A protein surface strewn with charged side chains is comfortable in water, so a binder must repay the cost of displacing that water with close packing and well-placed polar partners. This site on a bacterial RidA family protein posed that problem across helices and neighboring loops.

The target sequence was: MADIERSEPYAGLMHLSVAHGDTIYLAGIVADELGADMEGQTRDVLRQLDELAASHGLDRSRVLTATIFITDMAEKPAMNRAWQEFFDAAQLPTRATIGVADLGPGVRLEMVATLGR

The starting 74-residue minibinder was: GIETVEVVATYNGKEVKATVEFEDPASVTEKVYENEYILVVKVTAYDKDGKPIQYAIVTFDKDGNLIGIRPRNQ

Predicted complex (target, then binder):
């Protein structure tokens, strides 16, 4: 039976990450600086992804999948610029981008990702 | 009151520094993570009963630039 390891609790509602075997599931990530535009919020989210990966002894090359929810598909090119700036092309994870009506006040994107250790 | 904690680390041969602020900490601890892309310092503040009350995440890029300071509650 593979161990389940839970990281920091958050808001009494979840943990920031849960590892099961070689797979680490991350809580949805939104930007801390919600006044930023899509490119800025995406950089913020990707920095947090780096921080979470580092806390598990990993880095961005270990991201397996990312599902990204955005509130305005017209802003997808801005998200893509920050994304391509962040990842080496040879190490890109799989990705889906989903348009949603609302993610809460000021939130332009929320990313759900997994890591492999 | 507000207490200032200085974070100092060495990353890629450079000294990196930042300050974080906590309200009424009795003690603080630091945990450091690093890889080829970033250095991360998690600073946790505790009350006098040893309960964590707040933490901050301080992140530097590979060139030693401060790219984030984020307070978080437990």
């Amino acid at each position: 039976m593979a161990d389940i390891e839970r990281s920091e609790p958050y808001a009494g509602l979840m943990h920031l990450s849960v590892a099961h075997g070689d797979t680490i599931y991350l809580a949805g990530i939104v930007a801390d600086e919600l006044g930023a535009d899509m490119e800025g919020q995406t950089r913020d989210v990707l920095r947090q992804l780096d921080e979470l990966a580092a806390s598990h002894g990993l880095d961005r090359s270990r991201v397996l999948t990312a599902t990204i929810f955005i509130t305005d598909m017209a802003e997808k090119p801005a998200m893509n610029r920050a994304w391509q700036e962040f990842f080496d092309a040879a190490q890109l994870p799989t990705r889906a981008t989903i348009g949603v009506a609302d993610l809460g006040p000021g939130v332009r994107l929320e990313m759900v990702a997994t890591l492999g250790r | 009151g507000i207490e200032t904690v200085e974070v100092v680390a060495t990353y890629n041969g450079k000294e990196v520094k930042a300050t974080v602020e906590f309200e009424d900490p009795a003690s603080v601890t630091e945990k450091v993570y690093e890889n080829e892309y970033i250095l991360v310092v998690k600073v946790t503040a505790y009350d006098k009963d040893g309960k964590p009350i707040q933490y901050a995440i301080v992140t530097f890029d590979k060139d030693g630039n401060l790219i984030g300071i984020r307070p978080r509650n437990q």

All structures and binding effects described here were computed rather than measured. Each round mutated the parent, meaning the best binder so far, and only an improved variant replaced it.

Round 1 tried Y37->Q + I38->Y. The binder's loop residue Y37 lay against target D59 and R60 and hydrogen-bonded to Q91, while I38, on strand 4, touched target D50 and E51. Predicted binding with this pair worsened sharply. No reliable complex emerged; losing the loop's ring or crowding the strand could have been responsible.

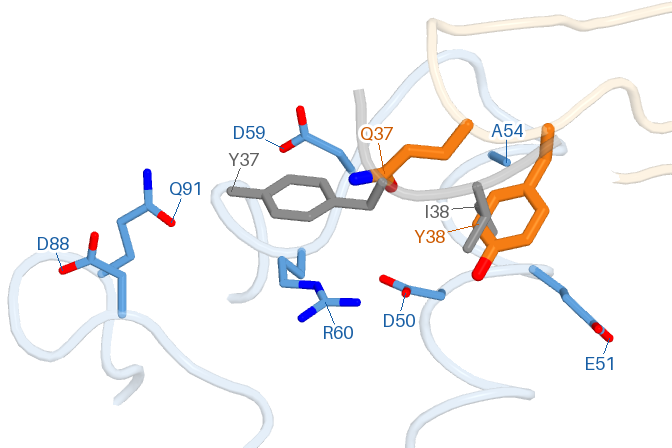
Y37->Q + I38->Y is shown with old side chains gray, new ones orange, and target residues including D50, E51, D59 and R60 blue. The close-ups each come from a single predicted structure, whose polar contacts are dashed; the text counts only contacts that most of the models share.

Round 2 combined Y37->N + V40->L, changing the same tyrosine and a strand 4 valine that touched target E51. Should both be made, the prediction ran, recognition of the target would deteriorate badly. The binder could not be placed with confidence, and suspicion fell on the repeated loss of Y37.

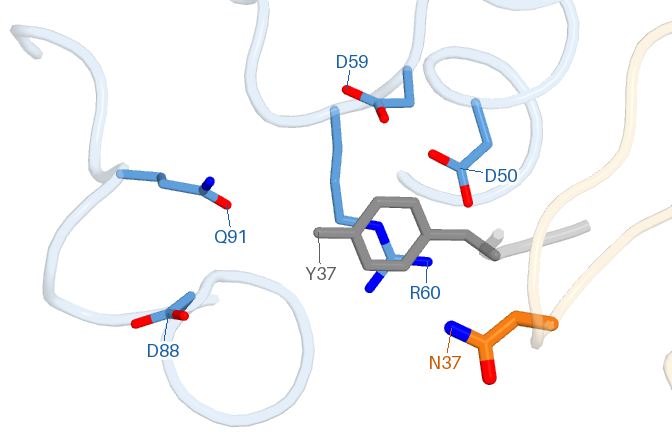
Y37->N is shown near target D59, R60 and Q91.

Round 3 made V40->L + I57->F, on strands 4 and 5, where both old residues touched target E51. In silico, affinity improved over the parent, and both mutations were carried forward. L40 reached target A54 and S55, and F57 covered target E51 and S55. The larger hydrophobic side chains probably fitted the helix more closely. Binder Y37 lost its hydrogen bond to target Q91, suggesting that this bond was dispensable.

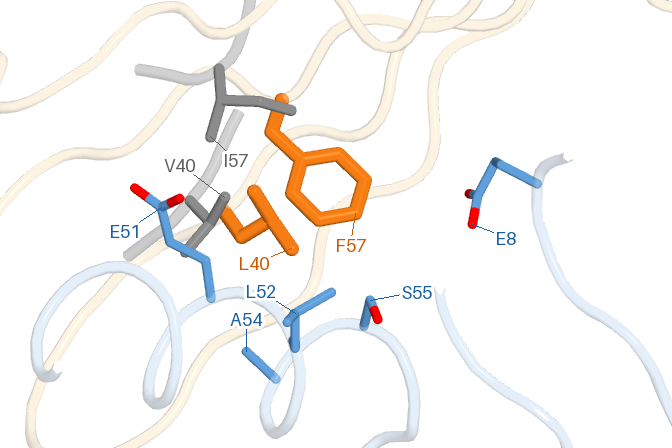
V40->L + I57->F is shown with target E51, A54 and S55.

Round 4 tested K42->S + R72->G. K42, on strand 4, formed a salt bridge with target E8, and R72, on strand 6, rested on target L16. With the parent as the baseline, the pair greatly lowered predicted affinity. Neither small replacement kept a lasting contact, and binder F57 left target S55. The long side chains apparently supplied needed reach, and glycine may also have loosened the strand.

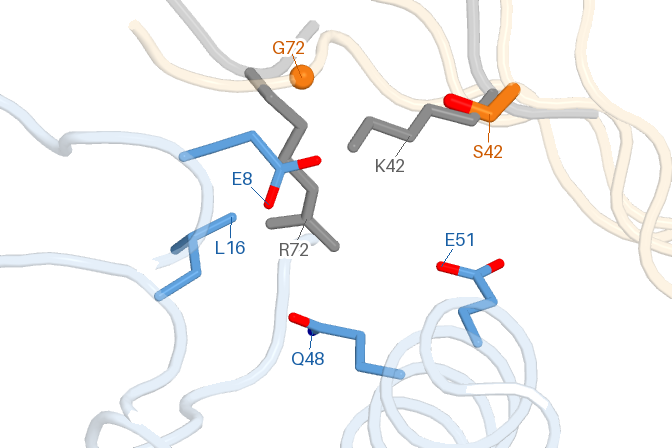
K42->S + R72->G is shown with target E8 and L16.

Round 5 introduced L40->V + N73->Y. L40 sat against target A54 and S55, while N73, on strand 6, grazed target P9 and Y10. As I read the prediction, this was a loss for binding. V40 touched only target E51, and Y73 merely brushed target P9, Y10 and A11. The added ring seemingly could not offset poorer coverage of the helix.

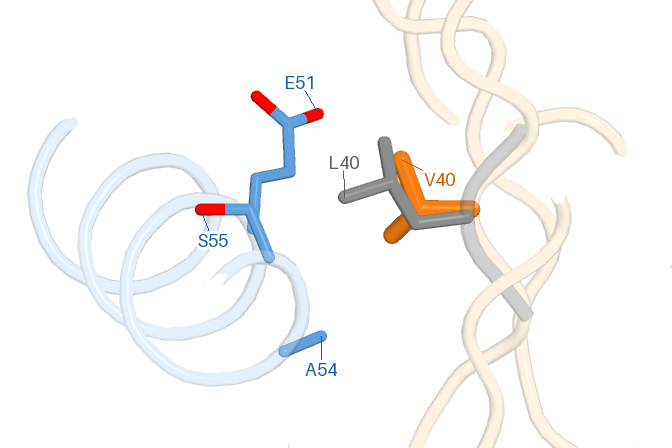
L40->V is shown beside target E51, A54 and S55.

Round 6 made Y33->F + R70->I. Y33, on strand 3, touched target A54 and S55 and hydrogen-bonded to the latter's backbone. R70, on strand 6, formed salt bridges with target D32, D44 and E51. In this binder, the pair severely reduced predicted binding. No dependable arrangement was found, plausibly because removing the hydroxyl and the positive charge eliminated those polar interactions.

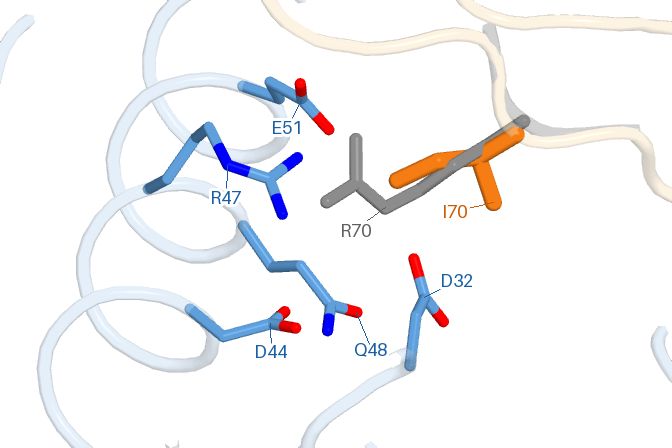
R70->I is laid onto the parent's pose near target D32, D44, R47 and E51.

Round 7 tried Y55->R + N73->V. Y55, on strand 5, lay against target E8 and P9, and N73 skimmed the same target loop. Modelled binding with these mutations worsened. R55 kept only target E8, V73 remained peripheral, and binder K42 lost its packing against target E8. An aromatic ring probably suited the proline better than another charge did.

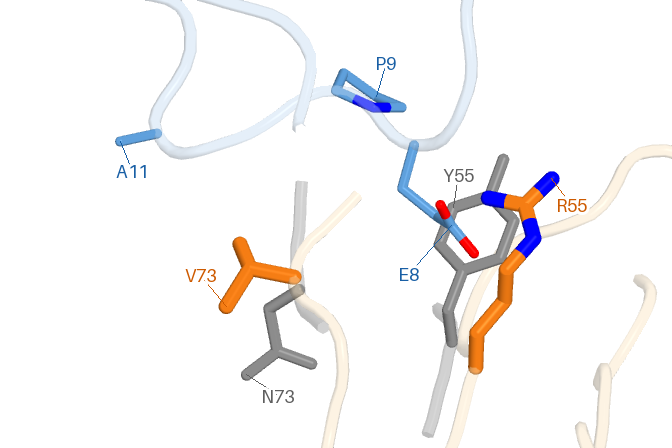
Y55->R + N73->V is shown with target E8, P9 and A11.

Round 8 paired Y37->L + Y55->R, replacing the ring on target D59 and R60 and the ring on target E8 and P9. With both made, recognition was expected to deteriorate greatly. The binder's placement became uncertain. Since Y55->R had accompanied a milder loss in round 7, leucine looked like a poor substitute for Y37.

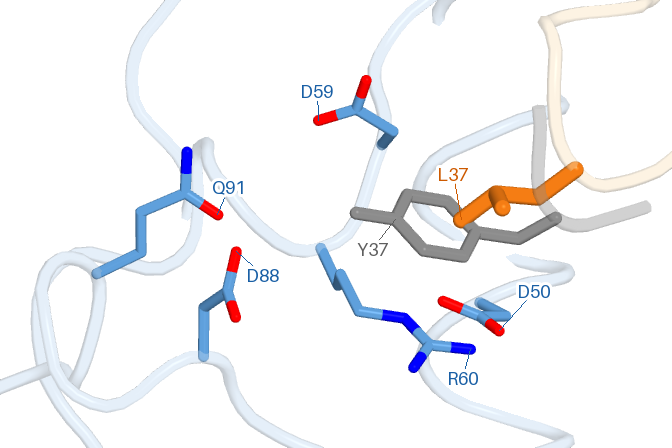
Y37->L is shown near target D59, R60 and Q91.

Round 9 tested Y37->H + F57->I, altering the contacts with target D59 and R60 and with target E51 and S55, respectively. Computed affinity declined steeply relative to the parent. There was no trustworthy complex to inspect, but the starting design had docked with I57, hinting that histidine could not stand in for tyrosine.

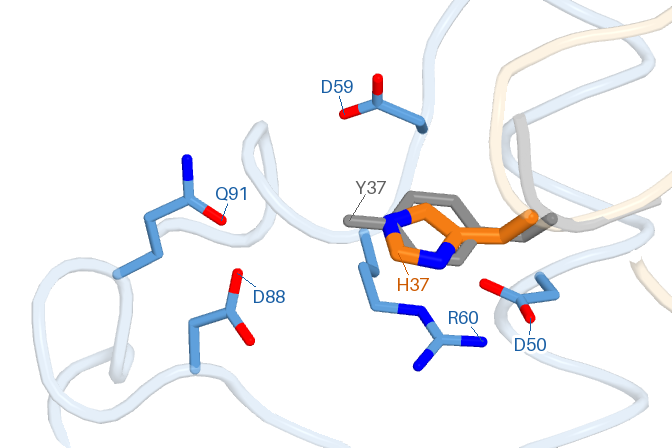
Y37->H is shown with target D50, D59 and R60.

Round 10 made Y37->T + L40->I, changing that loop tyrosine and the leucine on target A54 and S55. Against the parent's baseline, the pair lowered predicted affinity drastically. No clear binding mode remained. Both replacements branch near the backbone and may have lacked the necessary reach.

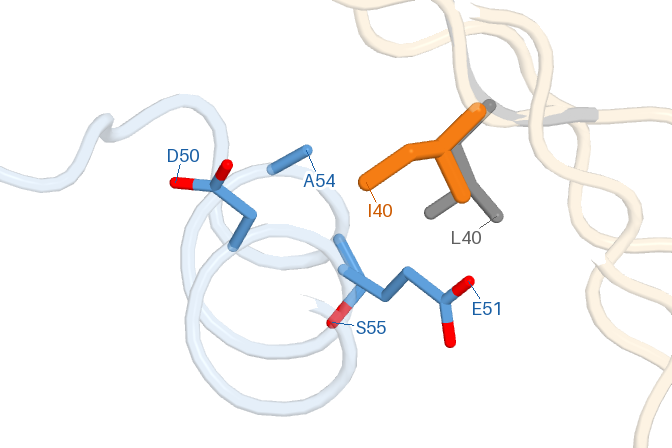
L40->I is overlaid on the parent's pose beside target E51, A54 and S55.

Round 11 introduced R70->K + Q74->H. R70 bridged target D32, D44 and E51 but sat near the target's positive R47, while the binder's terminal Q74 had no stable partner. The way I saw it, the result was a predicted gain for binding, and this variant became the parent. K70 kept the salt bridge to target D32, H74 met target P9, and binder R72 gained target Y10. Less repulsion from R47, better loop packing, or both could have explained it.

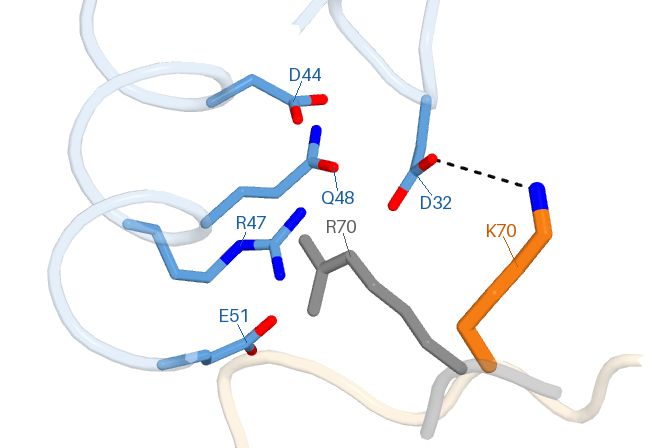
R70->K is shown among target D32, D44, R47, Q48 and E51.

Round 12 tried I38->H + G68->E. I38 nestled against target D50, E51 and A54, and G68, on strand 6, just reached target R47 and E51. In this binder, the mutations reduced computed binding heavily. The complex was too uncertain to read, but a polar ring may have spoiled the packing, and the new glutamate may have repelled target E51.

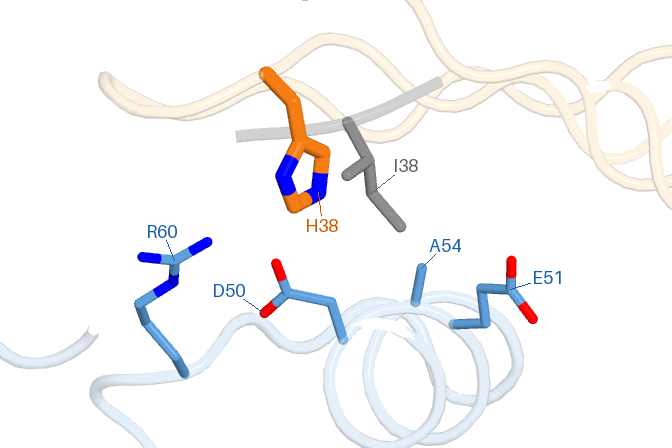
I38->H is shown with target D50, E51, A54 and R60.

Round 13 combined N35->D + Y55->W. The binder's loop residue N35 hydrogen-bonded to the backbone of target L58 and touched D59, while Y55 now contacted target E8 and L16. Predicted binding with the pair worsened greatly, leaving no convincing docked structure. Aspartate lacks asparagine's side-chain hydrogen-bond donor and might have repelled target D59, while tryptophan might have been too bulky.

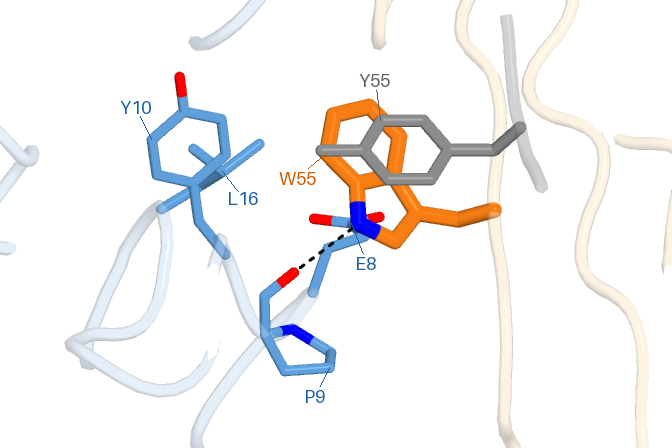
Y55->W is shown beside target E8, P9, Y10 and L16.

Round 14 made L40->V + H74->Q. L40 spanned target E51, A54 and S55, and H74 touched target P9. Were both made, the prediction said, recognition would deteriorate. V40 retained only target E51, and binder I38 lost target E51 and A54. Because Q74 still reached target P9 and added E8, weaker helix packing seemed the likelier cause, echoing round 5.

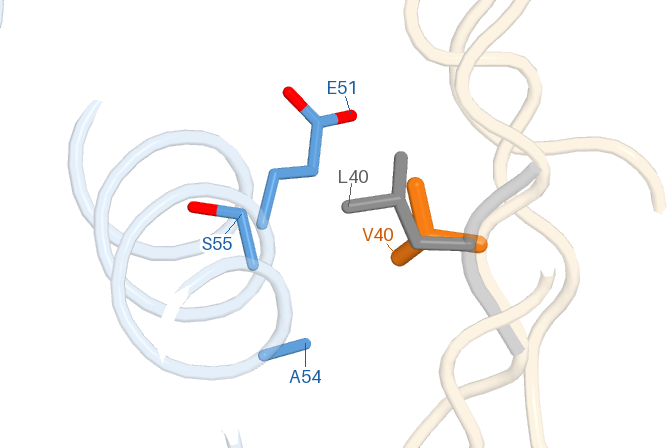
L40->V is shown with target E51, A54 and S55.

Round 15 tested P71->K + H74->I. P71, on strand 6, had no persistent target contact, and H74 rested on target P9. In silico, affinity improved over the parent, and both mutations were kept. I74 retained that contact and formed backbone-to-backbone hydrogen bonds with target A11 and G12. Binder N73 likewise bonded to target A11, although binder R72 lost a salt bridge with target D32. K71 found no steady partner, but removing proline may have freed the tail to align with the target loop.

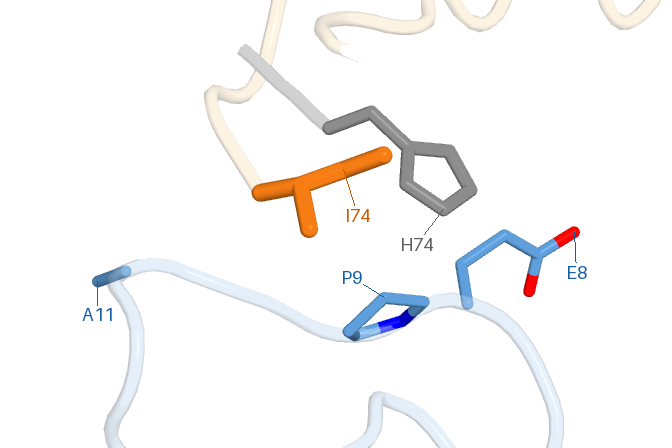
H74->I is shown near target E8, P9 and A11.

Round 16 tried Y37->N + K70->R. Y37 still lay on target D59 and R60, and K70 paired with target D32. With the parent as the baseline, the pair lowered predicted affinity. N37 kept only target R60. R70 regained its wider salt bridges but again approached target R47, and binder I74 lost its backbone hydrogen bonds. The extra ion pairs apparently did not cover these costs.

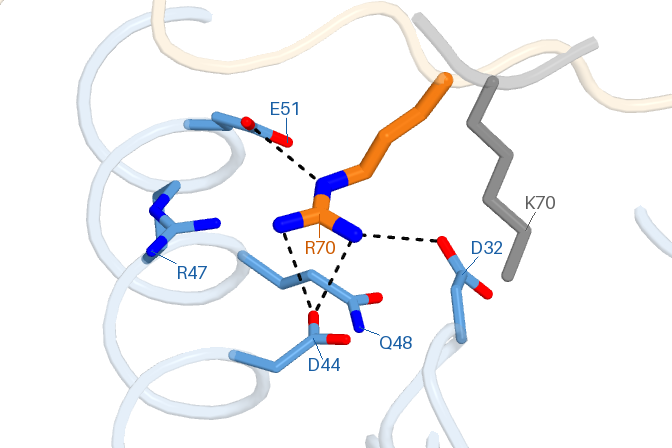
K70->R is shown among target D32, D44, R47, Q48 and E51.

The best design was therefore that of round 15, carrying V40->L + I57->F + R70->K + P71->K + Q74->I. It was predicted to bind far better than the start, with a confidently modelled interface.

Its sequence was: GIETVEVVATYNGKEVKATVEFEDPASVTEKVYENEYILLVKVTAYDKDGKPIQYAFVTFDKDGNLIGIKKRNI

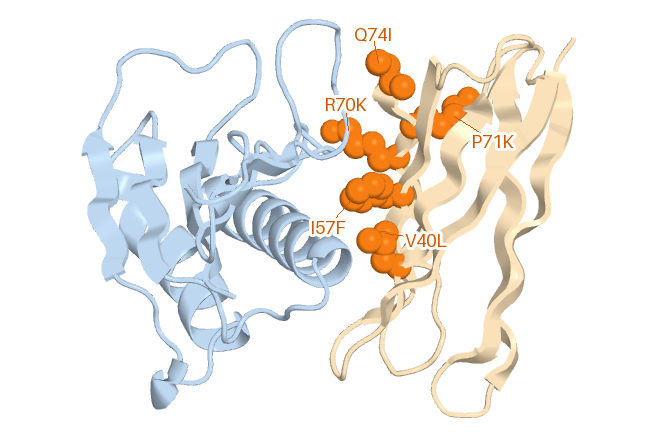
The final complex is shown with the target pale blue, the binder pale orange, and side chains that differ from the start as orange spheres.

Because mutations always came in pairs, preferences at single positions remained inferences. The predictions favored hydrophobic binder residues I38, L40 and F57 over the target helix around E51, A54 and S55, with binder Y33 alongside and T59 hydrogen-bonding to target E51. They favored the binder's neutral N35 and aromatic Y37 beside target D59, and its Y55 and long, positive K42 and R72 against the target's E8 to L16 region. They also favored lysine at binder position 70, facing target D32, and a proline-free tail ending in isoleucine, whose backbone could pair with target A11 and G12. They disfavored variants that replaced binder Y37 or Y55, shortened L40, K42 or R72, removed the charge at position 70, or brought new acidic side chains near the target's own.